Researcher: A helical phenylalanine lies at the heart of the site on this target, a toxin from Alteromonadales. The binder is a nanobody, numbered sequentially rather than by an antibody scheme.

Target: MGKYRLTEEAKEDLRRIYEYEYKELGERSADEYFYSFFDAFNKLADSPLLYQSIDEIRPGYKPCPHRSDVIYYRINQGIVEIMAIIGGQDIDVWL

Starting binder: QVQLVETGGGLVQPGGSLRLSCTASGFTGSIDFMTWYRQAPGKQRELVAVITVSDDNTNYTDSVRGRFTISRDNTKNMVYLQMNSLKPEDTAVYYCNVDGSPSWGQGTQVTVSS

A model of the two together, with the target as the first chain:
Amino acid sequence: MGKYRLTEEAKEDLRRIYEYEYKELGERSADEYFYSFFDAFNKLADSPLLYQSIDEIRPGYKPCPHRSDVIYYRINQGIVEIMAIIGGQDIDVWL
Amino acid sequence: QVQLVETGGGLVQPGGSLRLSCTASGFTGSIDFMTWYRQAPGKQRELVAVITVSDDNTNYTDSVRGRFTISRDNTKNMVYLQMNSLKPEDTAVYYCNVDGSPSWGQGTQVTVSS
Repeated sequence: MGKYRLTEEAKEDLRRIYEYEYKELGERSADEYFYSFFDAFNKLADSPLLYQSIDEIRPGYKPCPHRSDVIYYRINQGIVEIMAIIGGQDIDVWL
Repeated sequence: QVQLVETGGGLVQPGGSLRLSCTASGFTGSIDFMTWYRQAPGKQRELVAVITVSDDNTNYTDSVRGRFTISRDNTKNMVYLQMNSLKPEDTAVYYCNVDGSPSWGQGTQVTVSS
């Protein structure tokens, strides 16, 4: 059975994304988008090698596009660790 | 560390109801999210329901919307899944998860069969 772990940074990112979506598009949109992340995490846990690493930027990290955001994850001892979730326009700020 | 125990599964007829419970222990911080997943034989595990702890907002996969209700008990770190109008398609092992923890319980078997 595939396993995933949300880091504290990723949980904070989810919280921030939910609040933004709620404010801009309302509760129903925010709830649906929030739900979709858990679906994505589960699918990544099942297929962890689906994306290529970006070693020259962050060694071992893999980018999974998800709508207007990117889920950054790595594989650690067989567990998919969700390290950060960054908006497409915010990637230059994230390091 | 984090331990999850799912209970409440069983054999029911189509149209029946079950209430699943999940007890979570071993946490060192607050819990922000609780989820239910299920896995039918020969299929990938699928997300069923999510609840946020801060405001009890919920969402569901389309095939269970209106039939299943996720809820929690503020005082006991428990999450529930009330399953009504059960169909044979709901037959699976059901798993809870807390905050995207890599810890998983044994699950609880739900079988809907005449």

How do they meet?

Modeller: That residue is the target's Phe38, surrounded by the binder's Phe33, Thr35, Leu47 and Val50. Nearby, binder aspartates pair with target Lys11 and Arg15. Every complex here is a computed model, and every outcome a prediction rather than a measurement.

Researcher: Does T58Q make it a weaker binder?

Modeller: Not weaker, just about equivalent in the prediction. Binder Thr58 in CDR2 only grazes target Asp31, and glutamine finds no lasting contact. The starting design remains the parent sequence, the best so far.

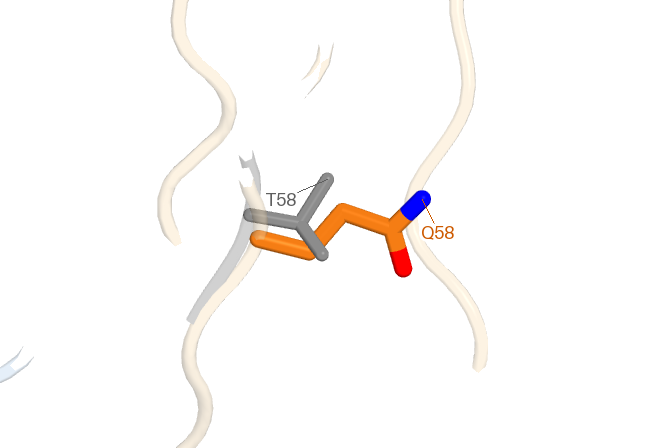
T58Q is shown with the old side chain gray and the new orange; target residues, otherwise blue, are too distant to appear. Each close-up shows one of several predicted models, with close polar atoms joined by dashes; the description keeps to bonds found in a majority of the models.

Researcher: Is T52I/D55T an upgrade over the parent sequence?

Modeller: Yes, a predicted upgrade, and both CDR2 mutations carry forward. Thr52 rests against target Phe34, while isoleucine also reaches Tyr18, plausibly suiting those aromatic rings better. Binder position 55 has no steady contact either way, though its contribution cannot be separated.

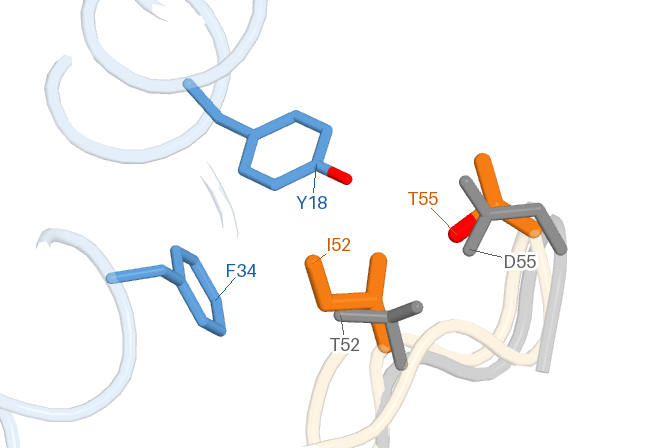
T52I/D55T is shown with target Tyr18 and Phe34.

Researcher: Does P102L raise, lower or preserve binding?

Modeller: It lowers predicted binding. Either CDR3 residue lies against target Arg5 and Ile79, so local contacts don't explain the drop. Elsewhere, binder Asn57 loses its hydrogen bond to target Asp31.

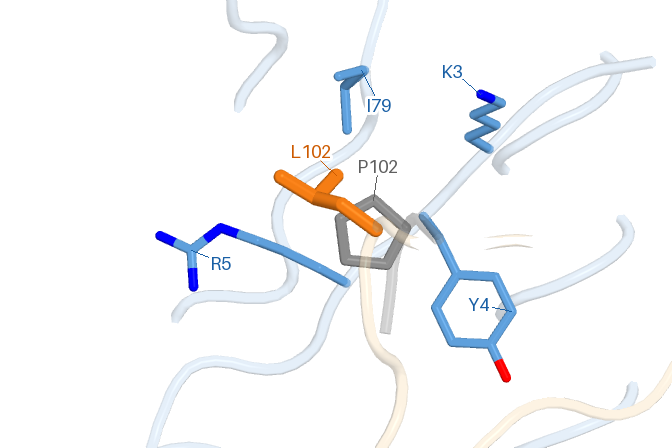
P102L is shown with target Lys3, Tyr4, Arg5 and Ile79.

Researcher: Which way does binding move for the T35F/N59R variant?

Modeller: Sharply downward in the model. Binder Thr35 touches target Phe38, while binder Asn59 meets target Tyr35 and hydrogen-bonds to Asp31's backbone. The variant cannot be placed reliably; either larger side chain might crowd this helix.

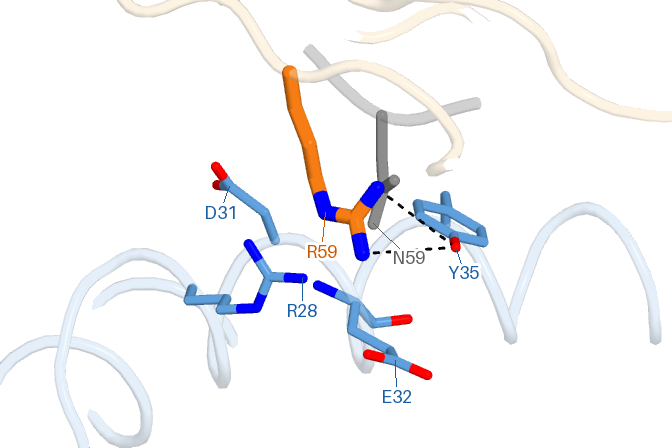
N59R is shown with target Arg28, Asp31, Glu32 and Tyr35.

Researcher: Is F33Y/P102Y a better binder than the parent sequence?

Modeller: Yes, it is predicted to be better, and both mutations stay. In CDR1, Tyr33 keeps phenylalanine's contacts with target Lys11, Leu14, Phe34 and Phe38, adds Leu6, and hydrogen-bonds to the backbones of Lys11 and Arg15. Binder Tyr102 retains proline's packing and adds hydrogen bonds to target Arg5 and Tyr4's backbone. Some hydrogen bonds elsewhere disappear, but either tyrosine may compensate by combining packing with polar bonding.

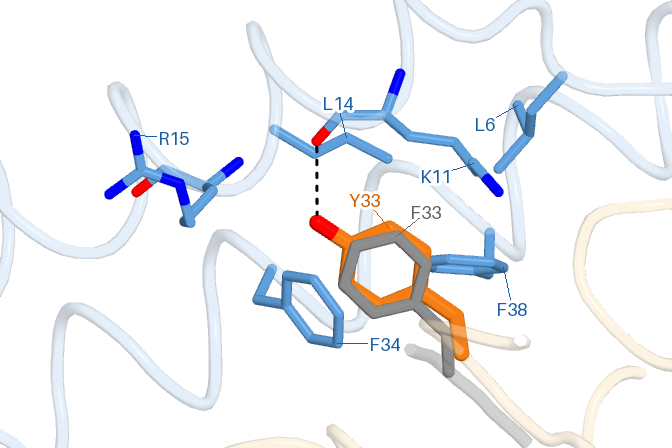
F33Y is shown with target Leu6, Lys11, Leu14, Arg15, Phe34 and Phe38.

Researcher: If the binder carried D32S/D99Y, would binding get stronger?

Modeller: No, it is expected to weaken greatly. Asp32 in CDR1 and Asp99 in CDR3 both form salt bridges with target Lys11. The variant has no dependable pose, perhaps because that lysine loses both charged partners.

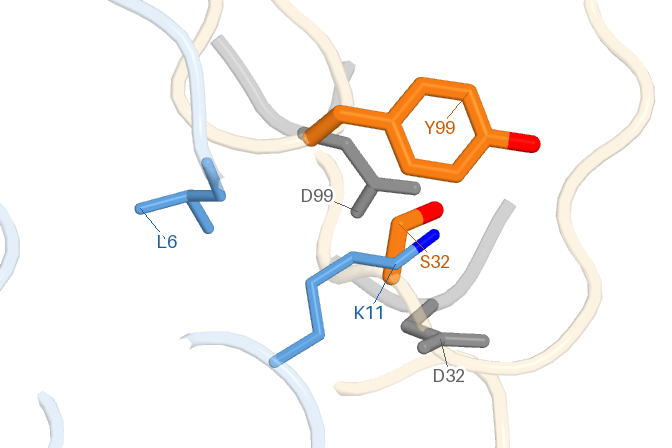
D32S/D99Y is overlaid on the parent's pose, with target Leu6 and Lys11.

Researcher: Does Y33K/N59L weaken the binder?

Modeller: Yes, it is predicted to be far weaker, and its placement becomes uncertain. Lysine brings charge into the largely hydrophobic pocket around binder Tyr33, while leucine cannot reproduce asparagine's side-chain hydrogen bonding near target Asp31. Either could be responsible.

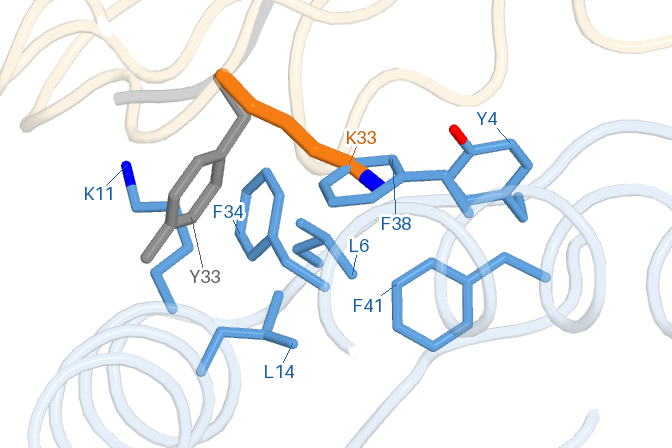
Y33K is overlaid on the parent's pose, with target Leu6, Leu14, Phe34 and Phe38.

Researcher: Is Y33M/G100E an upgrade?

Modeller: No, a large predicted downgrade, with no trustworthy pose. Methionine lacks tyrosine's ring and hydroxyl. Gly100 in CDR3 skims target Tyr4, Arg5 and Leu6, where glutamate may not fit.

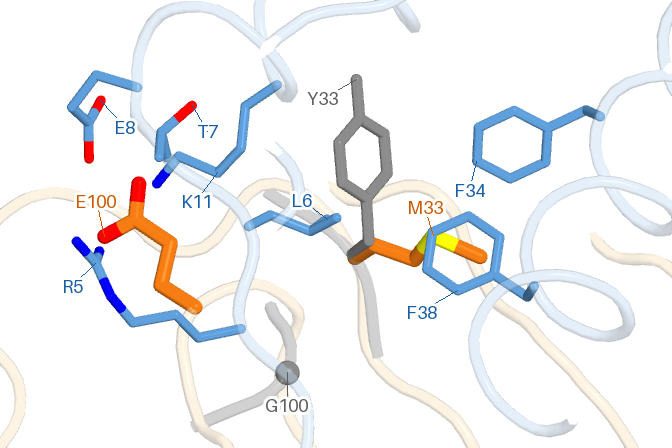
Y33M/G100E is overlaid on the parent's pose, with target Arg5, Leu6, Lys11 and Phe38.

Researcher: Does Y33R raise, lower or preserve binding?

Modeller: It greatly lowers computed binding. Replacing binder Tyr33 alone is enough to leave the complex unresolved, suggesting that a flexible, charged side chain suits this pocket poorly, especially beside target Lys11 and Arg15.

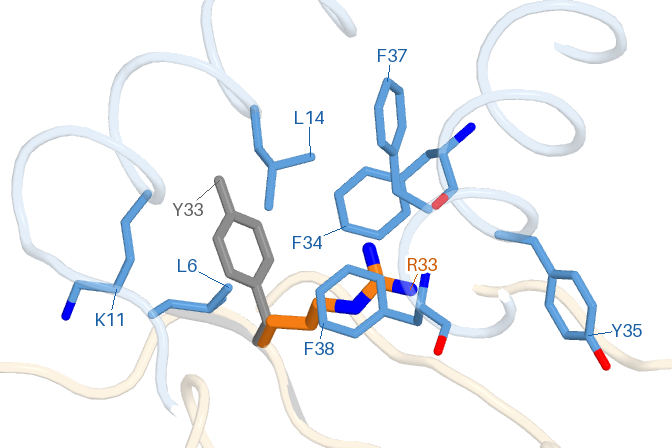
Y33R is overlaid on the parent's pose, with target Lys11, Leu14, Phe34 and Phe38.

Researcher: In which direction does G100M move binding?

Modeller: Steeply downward, by prediction. Glycine only brushes the target strand, yet with methionine no convincing pose emerges. The binder's loop may need glycine's small size or backbone flexibility, so sparse contacts need not mean spare room.

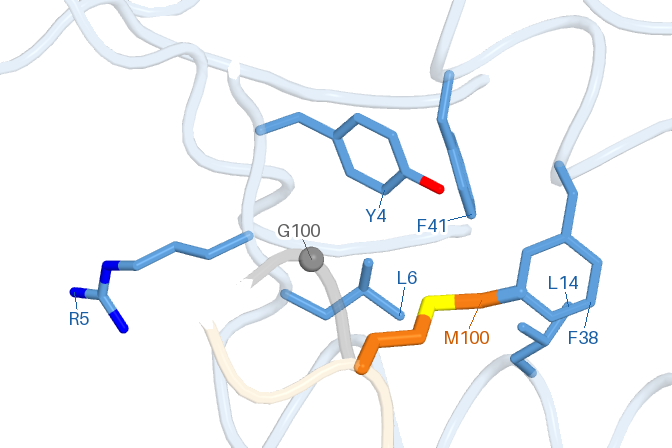
G100M is shown with target Tyr4, Arg5, Leu6 and Phe38.

Researcher: Is Y33F/T58I a better binder than the parent sequence?

Modeller: No, a far poorer one in the model. Binder Phe33 keeps the packing but loses the hydrogen bonds to the target backbone, while Ile58, like threonine, hardly reaches target Asp31. Binder Ser30 and Asp99 also lose backbone hydrogen bonds. The missing hydroxyl is a plausible cause, though T58I may contribute.

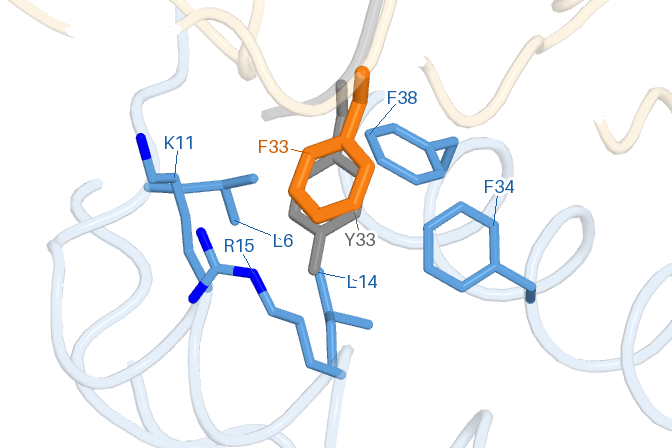
Y33F is shown with target Lys11, Arg15, Phe34 and Phe38.

Researcher: Would S30I/S103K make binding stronger?

Modeller: No, predicted binding weakens markedly. Binder Ser30's backbone hydrogen-bonds to target Lys11, and binder Ser103 grazes target Lys3; neither replacement holds a contact. The salt bridge from binder Arg45 to target Asp46 also goes. A lysine may be unwelcome near this positively charged strand.

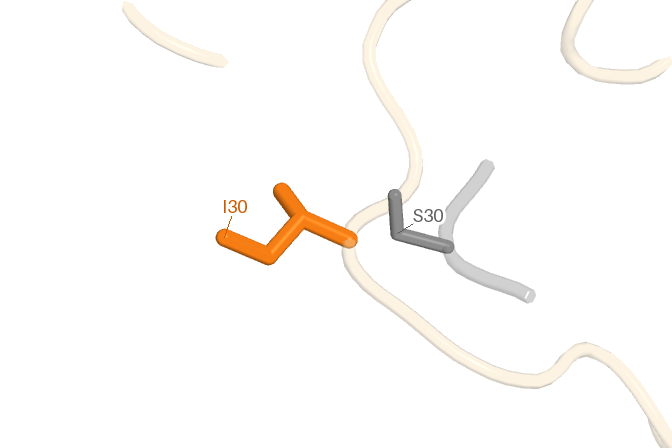
S30I is shown with no target residue close enough to draw.

Researcher: Does Y33F/I52T give a weaker binder?

Modeller: Yes, weaker as modelled. Phenylalanine again forfeits the hydroxyl's hydrogen bonds, while threonine loses target Tyr18 and scarcely meets Phe34. Both reversions could matter.

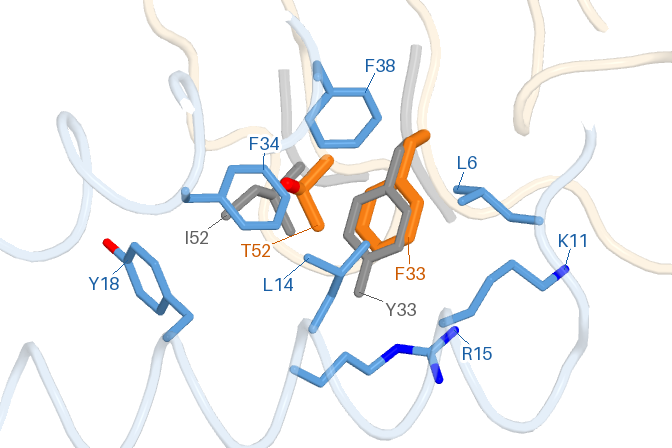
Y33F/I52T is shown with target Lys11, Arg15, Tyr18 and Phe34.

Researcher: Is I52P an upgrade?

Modeller: No, a large computed downgrade. Proline keeps contact with target Phe34 but loses Tyr18, and binder Tyr33 loses its bond to target Arg15's backbone. Proline's constrained backbone may also distort CDR2.

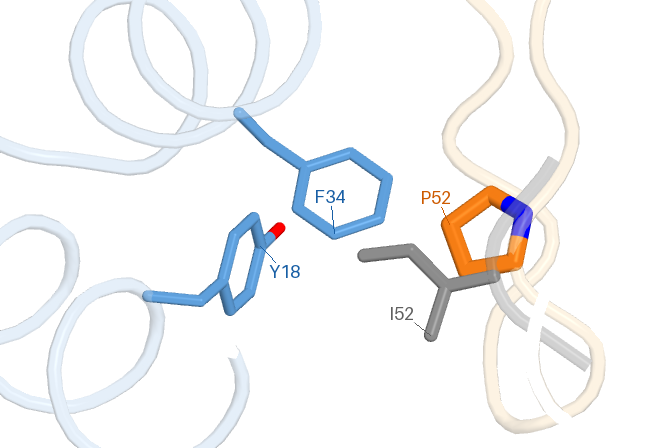
I52P is shown with target Tyr18 and Phe34.

Researcher: Does N97Q/S103W raise, lower or preserve binding?

Modeller: It lowers predicted binding substantially. In CDR3, Gln97 turns a glancing contact with target Tyr4 into a hydrogen bond, but Trp103 finds no steady partner where serine brushes target Lys3. Binder Ser30, Asp32 and Tyr33 all lose interactions with target Lys11, which may outweigh the gain.

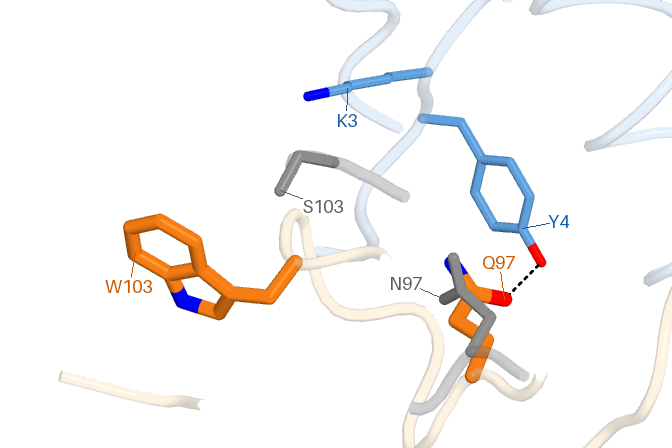
N97Q/S103W is shown with target Lys3 and Tyr4.

Researcher: Which way does binding go with N97D?

Modeller: Upward: predicted binding improves, and this becomes the parent sequence. Asparagine only skims target Tyr4, whereas the similarly sized aspartate forms a salt bridge with target Lys3. Binder Ser101 and Trp104 also engage that lysine, suggesting that the charge pair helps settle CDR3.

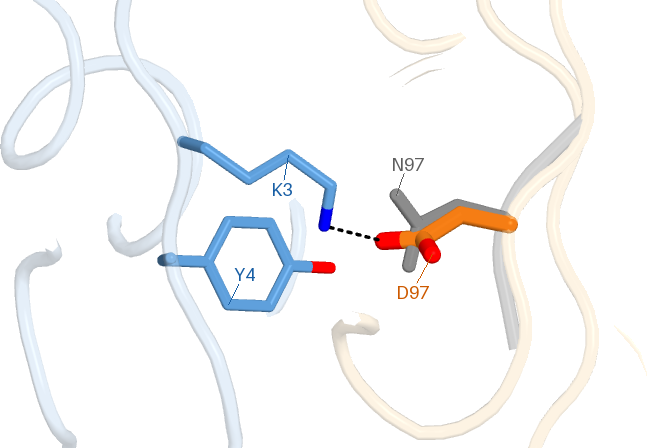
N97D is shown with target Lys3 and Tyr4.

Researcher: Is Y33F/D97N a better binder than that?

Modeller: No, it is predicted to be much poorer. It gives up both the hydroxyl's bonds to the target backbone and the salt bridge to target Lys3. Gains elsewhere, including binder Asp32 pairing with target Arg15, apparently cannot compensate.

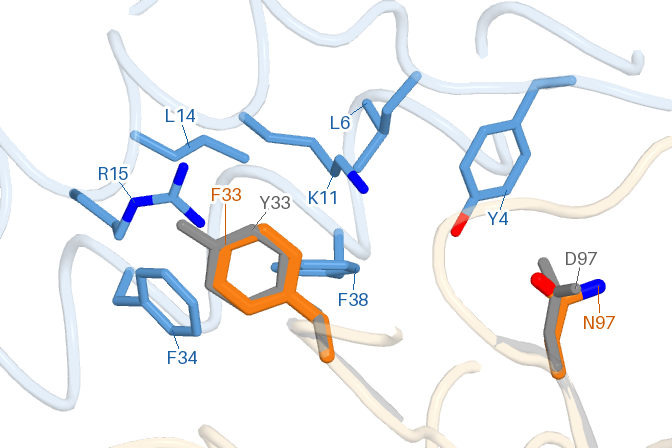
Y33F/D97N is shown with target Tyr4, Lys11, Arg15 and Phe38.

Researcher: Which design is best overall?

Modeller: The one carrying F33Y/T52I/D55T/N97D/P102Y, which has a confidently modelled interface and is predicted to bind far better than the start.

Its sequence: QVQLVETGGGLVQPGGSLRLSCTASGFTGSIDYMTWYRQAPGKQRELVAVIIVSTDNTNYTDSVRGRFTISRDNTKNMVYLQMNSLKPEDTAVYYCDVDGSYSWGQGTQVTVSS

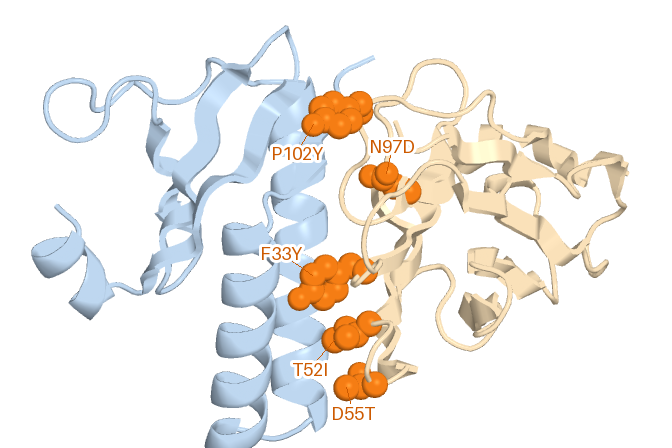
The final complex is shown with the target pale blue, the binder pale orange and the mutated side chains as orange spheres.

Researcher: What does this target want from a binder?

Modeller: The predictions favor tyrosine at binder position 33, with its ring against target Leu6, Leu14, Phe34 and Phe38 and its hydroxyl reaching the helix backbone. They favor a hydrophobic isoleucine at 52 against target Tyr18 and Phe34, and tyrosine at 102 against target Arg5 and Ile79, although these gains all come from paired mutations.

They also favor acidic partners for the target's lysines: binder Asp97 for Lys3, the only gain isolated by a single mutation, and probably Asp32 and Asp99 for Lys11. The binder's framework residues Tyr37, Arg45 and Leu47 supply further packing and hydrogen bonds but remain untested.

On the binder, the predictions argue against positive charge at 33, proline at 52, leucine at 102 and a long side chain replacing Gly100. Less certainly, they favor keeping small polar residues at 30, 35, 59 and 103.